# Refining a nanobody against a DUF357 domain-containing protein

The starting design was a 126-residue nanobody (VHH) that the modelling could not place with confidence on its target, a DUF357 domain-containing protein. The target sequence used here may be just one domain of that protein.

Target sequence: MDEKTRIEKDIIMFEENIKHINKKMLTNRQKKIVELASQYYEDTKYYTKKKDYFTAFGCVNYAHGLLDVILQTTTQRDEPYES

Starting nanobody: QVQLVESGGGSVQAGGSLRLSCAASGNVSDILRFGWFRQAPGKEREGVAALTTLRGRTYYADSVKGRFTVSLDNAKNTVYLQMNSLKPEDTALYYCAAVDFPVLGKLSNPGDYDYWGQGTQVTVSA

Computed backbone of the complex, before any changes:
Amino acid sequence: MDEKTRIEKDIIMFEENIKHINKKMLTNRQKKIVELASQYYEDTKYYTKKKDYFTAFGCVNYAHGLLDVILQTTTQRDEPYES
Amino acid sequence: QVQLVESGGGSVQAGGSLRLSCAASGNVSDILRFGWFRQAPGKEREGVAALTTLRGRTYYADSVKGRFTVSLDNAKNTVYLQMNSLKPEDTALYYCAAVDFPVLGKLSNPGDYDYWGQGTQVTVSA
Repeated sequence: MDEKTRIEKDIIMFEENIKHINKKMLTNRQKKIVELASQYYEDTKYYTKKKDYFTAFGCVNYAHGLLDVILQTTTQRDEPYES
Repeated sequence: QVQLVESGGGSVQAGGSLRLSCAASGNVSDILRFGWFRQAPGKEREGVAALTTLRGRTYYADSVKGRFTVSLDNAKNTVYLQMNSLKPEDTALYYCAAVDFPVLGKLSNPGDYDYWGQGTQVTVSA
């Protein structure tokens, strides 16, 4: 799998994962963290278009790390597993 | 709760400049994005510029890139839209908008914004 294809999969995954944010569970600080993650996600698309895949891969992994922490700390513990 | 009041609209000849202001009041520290939108008669409202408050990133519609600049004065809680090299097709009612929740995308859609001003008219004559 080439670098572009790997990055594009991570872009799609970010778009899916952000849908799981529970608006009612976020503090203002957490909202700012999600906004930062969204900005790195946009940077990923920018650098992918420029064919700077090294920078793009760094951006998308950082975006995912920020988002994963928020998802884990706001609703993950009490949510039932989906079938 | 956030209130937005635009000002600075008016009439100008093509090639001229205007600066729009959007004074924000209320829970302004919670705002994550400001947006400028415009609506010409008979057309849909379109995004013109956006600014993120966390890192001050700016985004522009292709039709205004290099001519318009969005900025924020945190001390005055006022967002500006500097419009240079104005063209007749820039004629529209301009709206300031804000949102206190994360939004995906650069300019975002009007539906992503919860707070709106009443608008200020910009008219550019040939």

All structures were computed, so every effect on binding is a prediction rather than a measurement. Residues are numbered sequentially along each chain, without an antibody numbering scheme. Each step made replacements in the nanobody's binding loops (CDRs), starting from the baseline, the best design up to that point.

## Step 1: R57Y

Tyrosine replaced R57 in the binder's CDR2, a residue whose contacts were unknown in the unsettled starting complex. Predicted affinity was lower, and the baseline stayed. The variant had no reliable placement either, so contacts could not explain the cost of trading a positive charge for an aromatic ring.

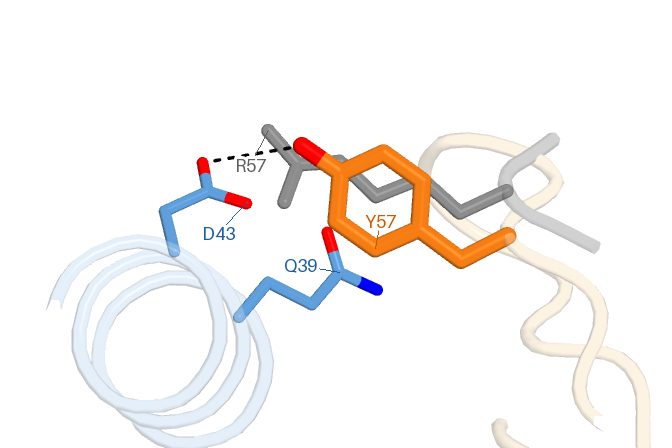
R57Y, with the old side chain in gray, the new one in orange, and target residues Q39 and D43 in blue. Dashes in these pictures mark polar contacts in a single prediction; only those that persist from model to model count as bonds in the text.

## Step 2: L104F

In CDR3, binder L104, which had no assignable partners, became the larger, aromatic phenylalanine. The variant came out behind in the prediction and was dropped. Its position on the target remained uncertain, leaving the loss without a structural explanation.

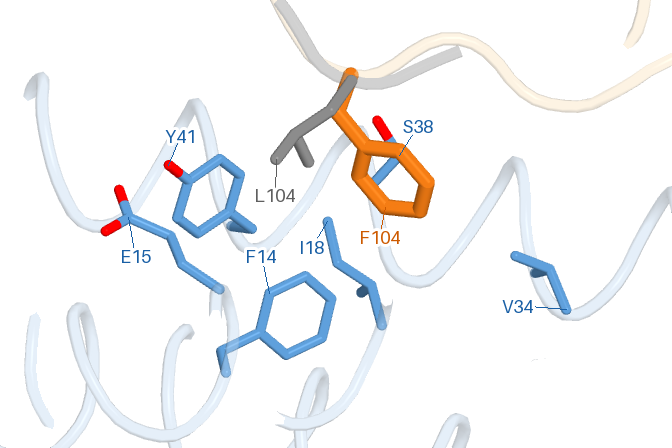
L104F among target residues F14, E15, I18, V34, S38 and Y41.

## Step 3: D100L and L104Y

Two CDR3 residues with undefined contacts changed together, D100 to leucine and L104 to tyrosine. Computed binding went down, and neither was kept. No dependable complex emerged, and the effect of removing a charge could not be separated from that of adding a ring.

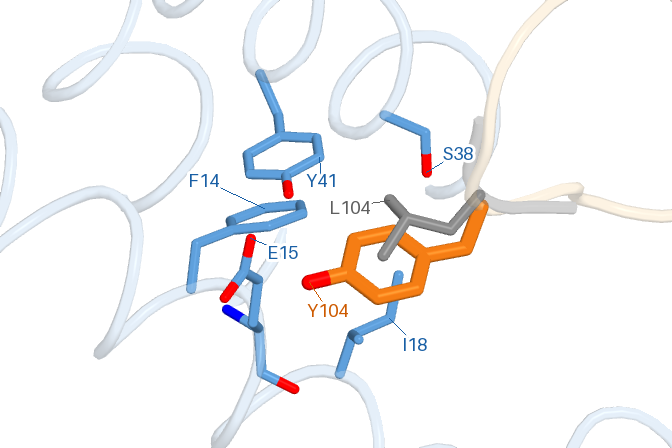
L104Y beside target residues F14, E15, I18, S38 and Y41.

## Step 4: L54V

Binder L54 in CDR2, also without known partners, was shortened to valine. Predicted affinity was essentially unchanged, so the starting design remained the baseline. This variant did settle on the target, with V54 resting against target K32 and E35 and making a backbone hydrogen bond to Q39. A clearer placement did not in itself bring a predicted gain.

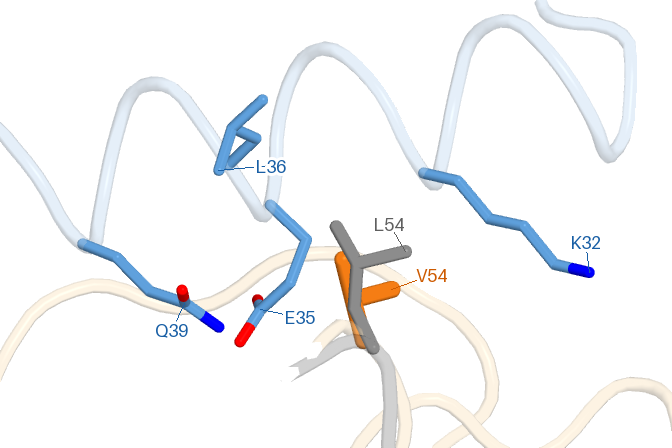
L54V with target residues K32, E35, L36 and Q39.

## Step 5: G105D and K106P

The CDR3 neighbours G105 and K106, neither with established contacts, became aspartate and proline. The pair came out ahead in the prediction and formed the new baseline.

The nanobody now had a defined placement, yet neither new residue touched the target consistently. Removing glycine and adding proline both restrict a backbone, so the loop may have been better shaped for binding. The shift toward negative charge could also have mattered, and neither replacement was tested alone.

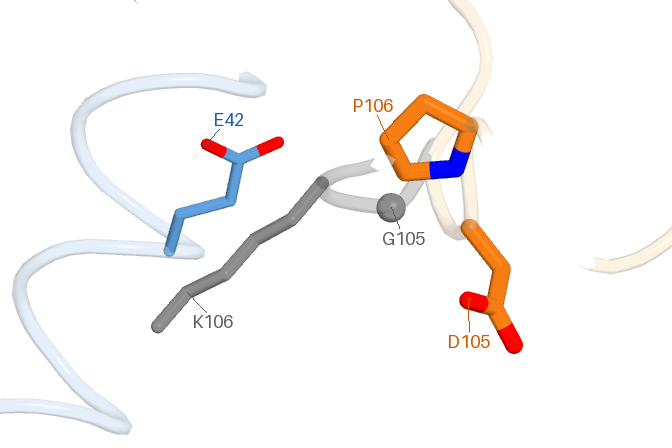
G105D and K106P, shown with target residue E42.

## Step 6: P102A

P102 in the binder's CDR3 lay against target V34 and E35 and was replaced by alanine. Computed binding went up sharply, and the replacement was carried forward.

A102 retained only the V34 contact, but other binder residues gained. R33 formed a hydrogen bond to target S38, D100 leaned on target K31, and F101 reached target V34. Exchanging the proline ring for a methyl group probably let the loop seat more closely on this helix.

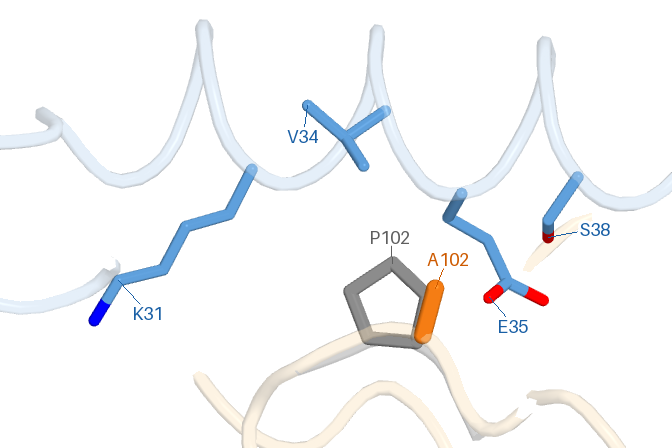
P102A next to target residues K31, V34, E35 and S38.

## Step 7: F101D

The ring of binder F101, in CDR3, sat among target I21, K23, L26, K31 and V34. With aspartate in its place, predicted affinity was much lower, and the baseline held. The complex could no longer be modelled reliably. Although lysines lined the site, it apparently called for a large nonpolar group against their carbon chains and the surrounding hydrophobic residues.

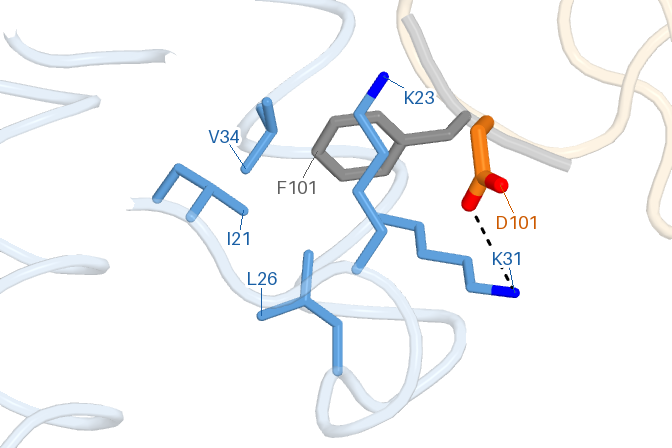
F101D amid target residues I21, K23, L26, K31 and V34.

## Step 8: R57K

Binder R57 formed salt bridges with target E42 and D43 and lay along Q39, hydrogen bonding to its side chain and backbone. The lysine replacement came out behind in the prediction and was set aside.

K57 kept the Q39 packing and the D43 bridge but lost the hydrogen bonds and the E42 bridge. Contacts elsewhere shifted too, with binder R33 releasing target S38. Positive charge alone seemed insufficient, since arginine's broad guanidinium group can engage more partners at once.

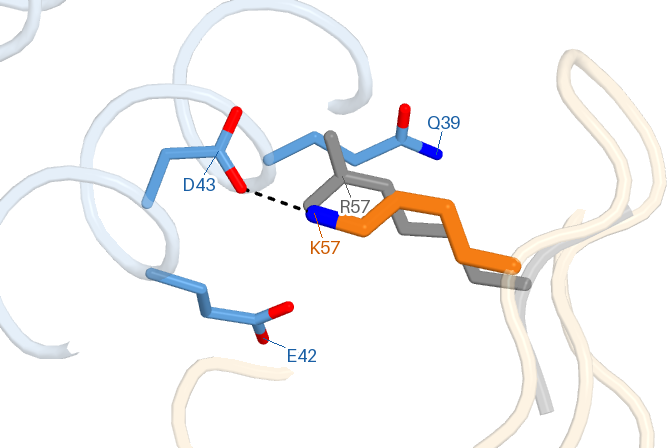
R57K facing target residues Q39, E42 and D43.

## Step 9: R33G

In CDR1, binder R33 paired with target E35 and E42 and hydrogen bonded to S38. When glycine replaced it, computed binding went down, so arginine stayed. G33 made no lasting contact, and binder D100 stopped packing against target K31. The likely cost was leaving the target's acidic patch without one of its positive partners.

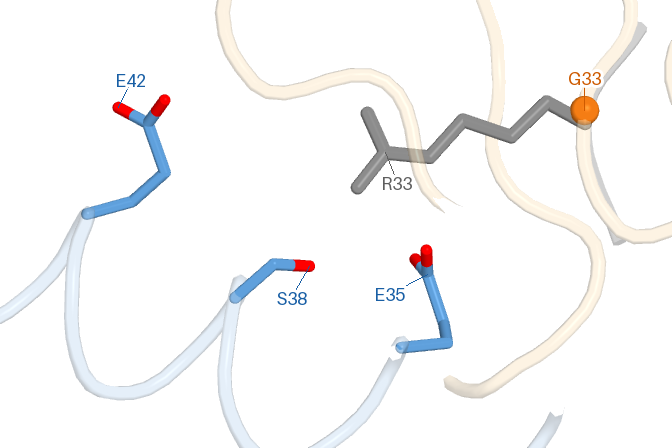
R33G opposite target residues E35, S38 and E42.

## Step 10: Y59R

Arginine replaced Y59, a CDR2 residue that rested on target E42 and hydrogen bonded to it. Predicted affinity was lower, and the variant was discarded.

Instead of pairing with E42, R59 ended up near the positively charged target K45. Binder R57 also lost its bridge to E42, and hydrogen bonds from binder R33 and L54 disappeared. Charge repulsion plausibly disturbed a spot that neutral tyrosine had suited.

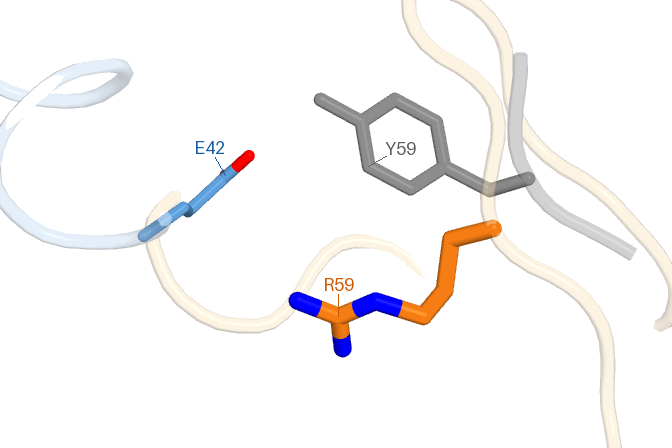
Y59R alongside target residue E42.

## Step 11: F101I

Binder F101, nestled against target I21, K23, L26, K31 and V34, was changed to isoleucine. The variant fell far behind in the prediction and was not kept. It had no trustworthy placement. Taken with F101D, this suggested that hydrophobic character was not enough and that the size and flat shape of the ring mattered.

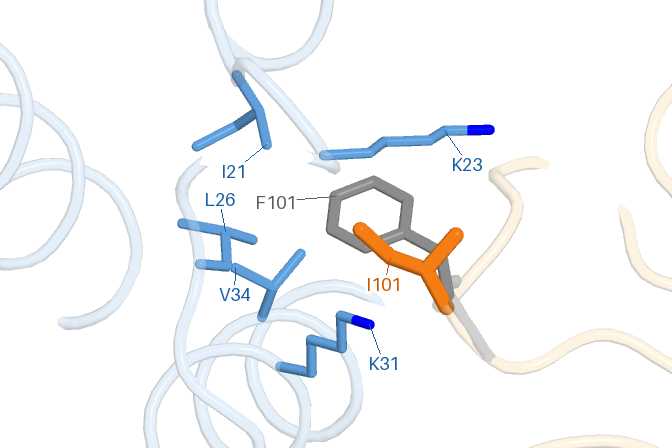
F101I surrounded by target residues I21, K23, L26, K31 and V34.

## Step 12: R33V

Valine took the place of binder R33, the partner of target E35, S38 and E42. Computed binding went down steeply, leaving the baseline as it was.

V33 found no stable partner, and CDR2 rearranged. Binder R55 gained a bridge to target D43, while binder R57 lost its bridge to E42 and its bond to the Q39 backbone. Like glycine, valine lacked arginine's reach and charge, and its branched shape may have added to the cost by disturbing neighbours.

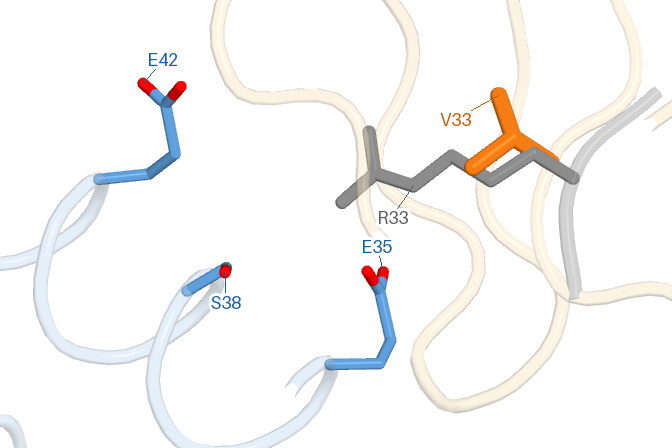
R33V with target residues E35, S38 and E42.

## Step 13: D100S

D100 in the binder's CDR3 lay against target K31 and formed a salt bridge with it. With serine there, predicted affinity was far lower, and aspartate was retained. S100 only grazed K31, and the hydrogen bonds from binder R33 and L54 to target S38 and Q39 were lost. The charge pair seemed to steady the interface beyond its own site.

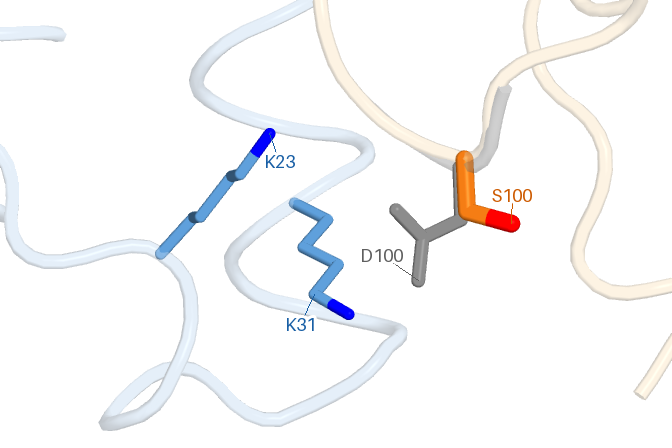
D100S near target residues K23 and K31.

## Step 14: D100E and V103P

This step lengthened binder D100, the partner of target K31, to glutamate and put proline at V103, a CDR3 residue that only brushed target E42. The pair came out well behind in the prediction and was dropped. The binding arrangement became uncertain. A displaced charge or a constrained backbone could have been responsible, and this step could not distinguish them.

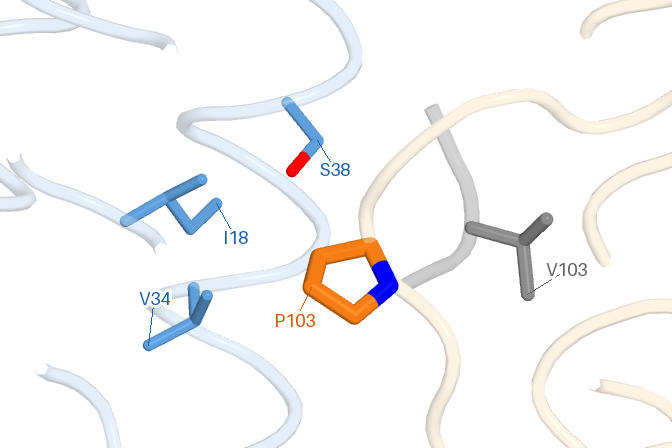
V103P with target residues I18, V34 and S38.

## Step 15: A102L

Binder A102, in contact with target V34, was enlarged to leucine. Computed binding went down by a wide margin, so alanine stayed. The nanobody lost its defined position. With both proline and leucine trailing alanine, the simplest reading was that little room existed against the target helix.

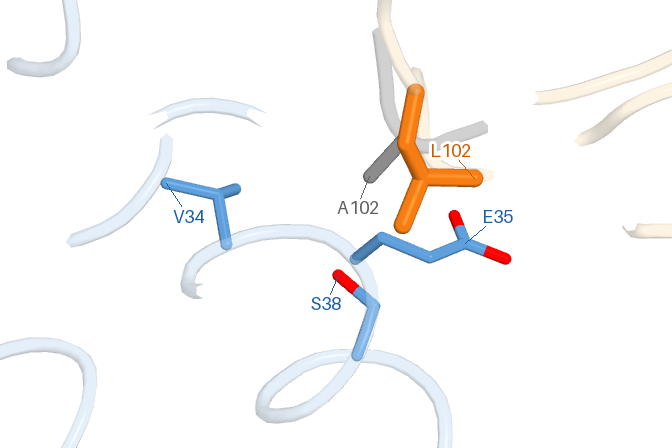
A102L beside target residues V34, E35 and S38.

## Step 16: R55H

Histidine replaced R55 in CDR2, which had made only glancing contact with target L36, Q39 and Y40. Predicted affinity was higher, and this variant became the baseline.

H55 sat against target Q39 and hydrogen bonded to it. The compact polar ring apparently fitted here better than a long, flexible arginine. The gain came even though binder R33 lost its bridge to target E42 and binder L54 lost its backbone bond to Q39.

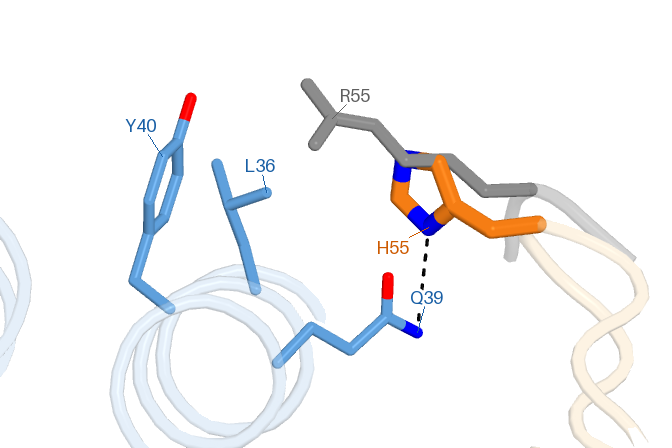
R55H next to target residues L36, Q39 and Y40.

## Step 17: Y59W and D100V

In this baseline, binder Y59 touched and hydrogen bonded to target E42, while binder D100 bridged to target K23 as well as K31. They became tryptophan and valine, respectively. The variant finished far behind in the prediction and was rejected.

No reliable complex was obtained. Losing the aspartate's charge would fit the D100S result, but tryptophan's bulk and lack of a hydroxyl could also have contributed.

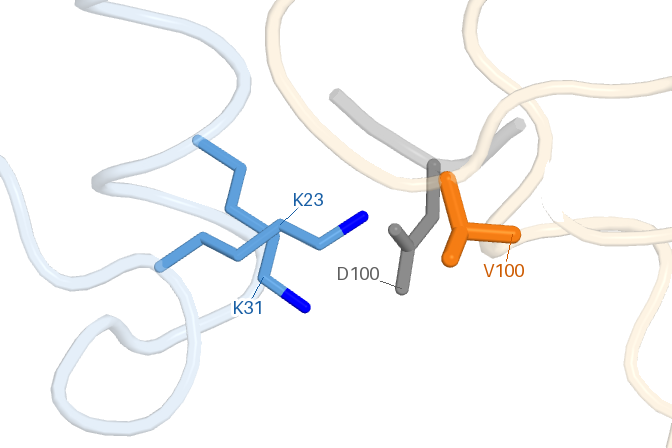
D100V with target residues K23 and K31, the variant overlaid on the earlier design's pose.

## Step 18: D100E

Binder D100, paired with target K23 and K31, was changed to glutamate on its own. Predicted affinity was much lower, and the baseline stood. The modelling gave no dependable placement. Because the charge was preserved, the position probably depended on aspartate's shorter reach as well. This replacement alone could have accounted for the loss in step 14, leaving the effect of V103P unknown.

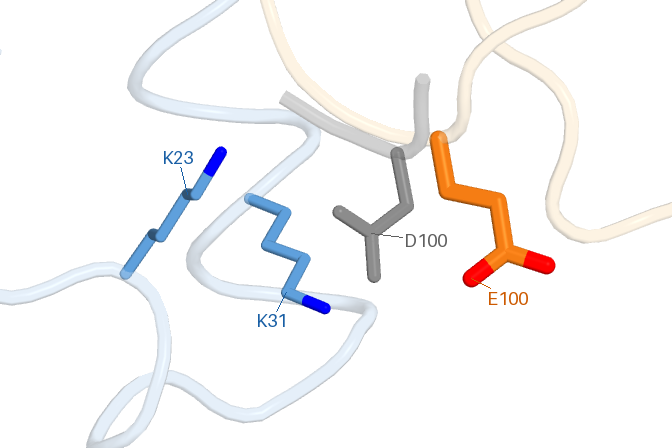
D100E facing target residues K23 and K31.

## The final design: P102A, G105D, K106P and R55H

The best design was the one from step 16, carrying R55H, P102A, G105D and K106P. It came out far ahead of the start in the prediction, and its interface was modelled with confidence.

Final nanobody: QVQLVESGGGSVQAGGSLRLSCAASGNVSDILRFGWFRQAPGKEREGVAALTTLHGRTYYADSVKGRFTVSLDNAKNTVYLQMNSLKPEDTALYYCAAVDFAVLDPLSNPGDYDYWGQGTQVTVSA

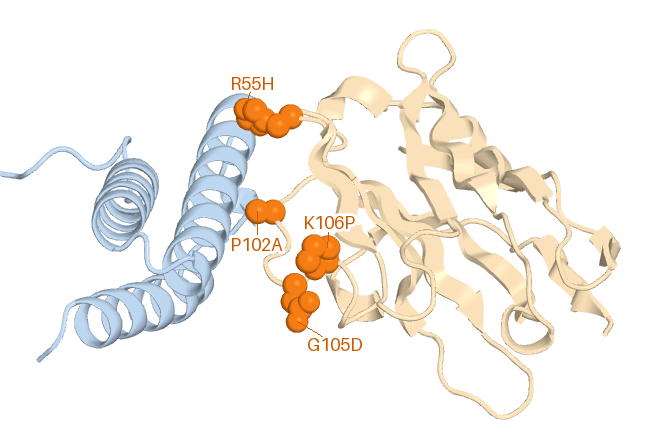
The whole final complex, with the target in pale blue, the binder in pale orange, and the side chains from R55H, P102A, G105D and K106P as orange spheres.

## What this target wants from a binder

The predictions favored a closely fitted CDR3. Binder F101 supplied an aromatic ring for the patch around target I21, L26 and V34, D100 offered a short acid to target K23 and K31, and A102 stayed small against V34. In the final model, binder L104 also lay against target E15, I18, S38 and Y41, and binder D114, never varied, paired with K23. Binder D105 and P106 helped as a pair, apparently indirectly.

The target's acidic and polar stretch favored arginine at binder position 33, for target E35 and S38, and at position 57, for target Q39, E42 and D43. Beside these, hydrogen-bonding rings did better than further arginines, with binder H55 on target Q39 and binder Y59 on target E42. Binder D30, L32 and L54 completed the interface around target N28, K31 and K32, and valine was tolerated at position 54 in the starting design.

The predictions argued against bulk at binder position 102, aromatic rings at 104 (tried only in the starting design), positive charge near target K45, and removal of the charges at binder positions 33, 57 and 100. Even replacements that preserved charge or hydrophobicity, namely R57K, D100E and F101I, lowered predicted affinity, so side-chain length and shape appeared to matter along with chemical class.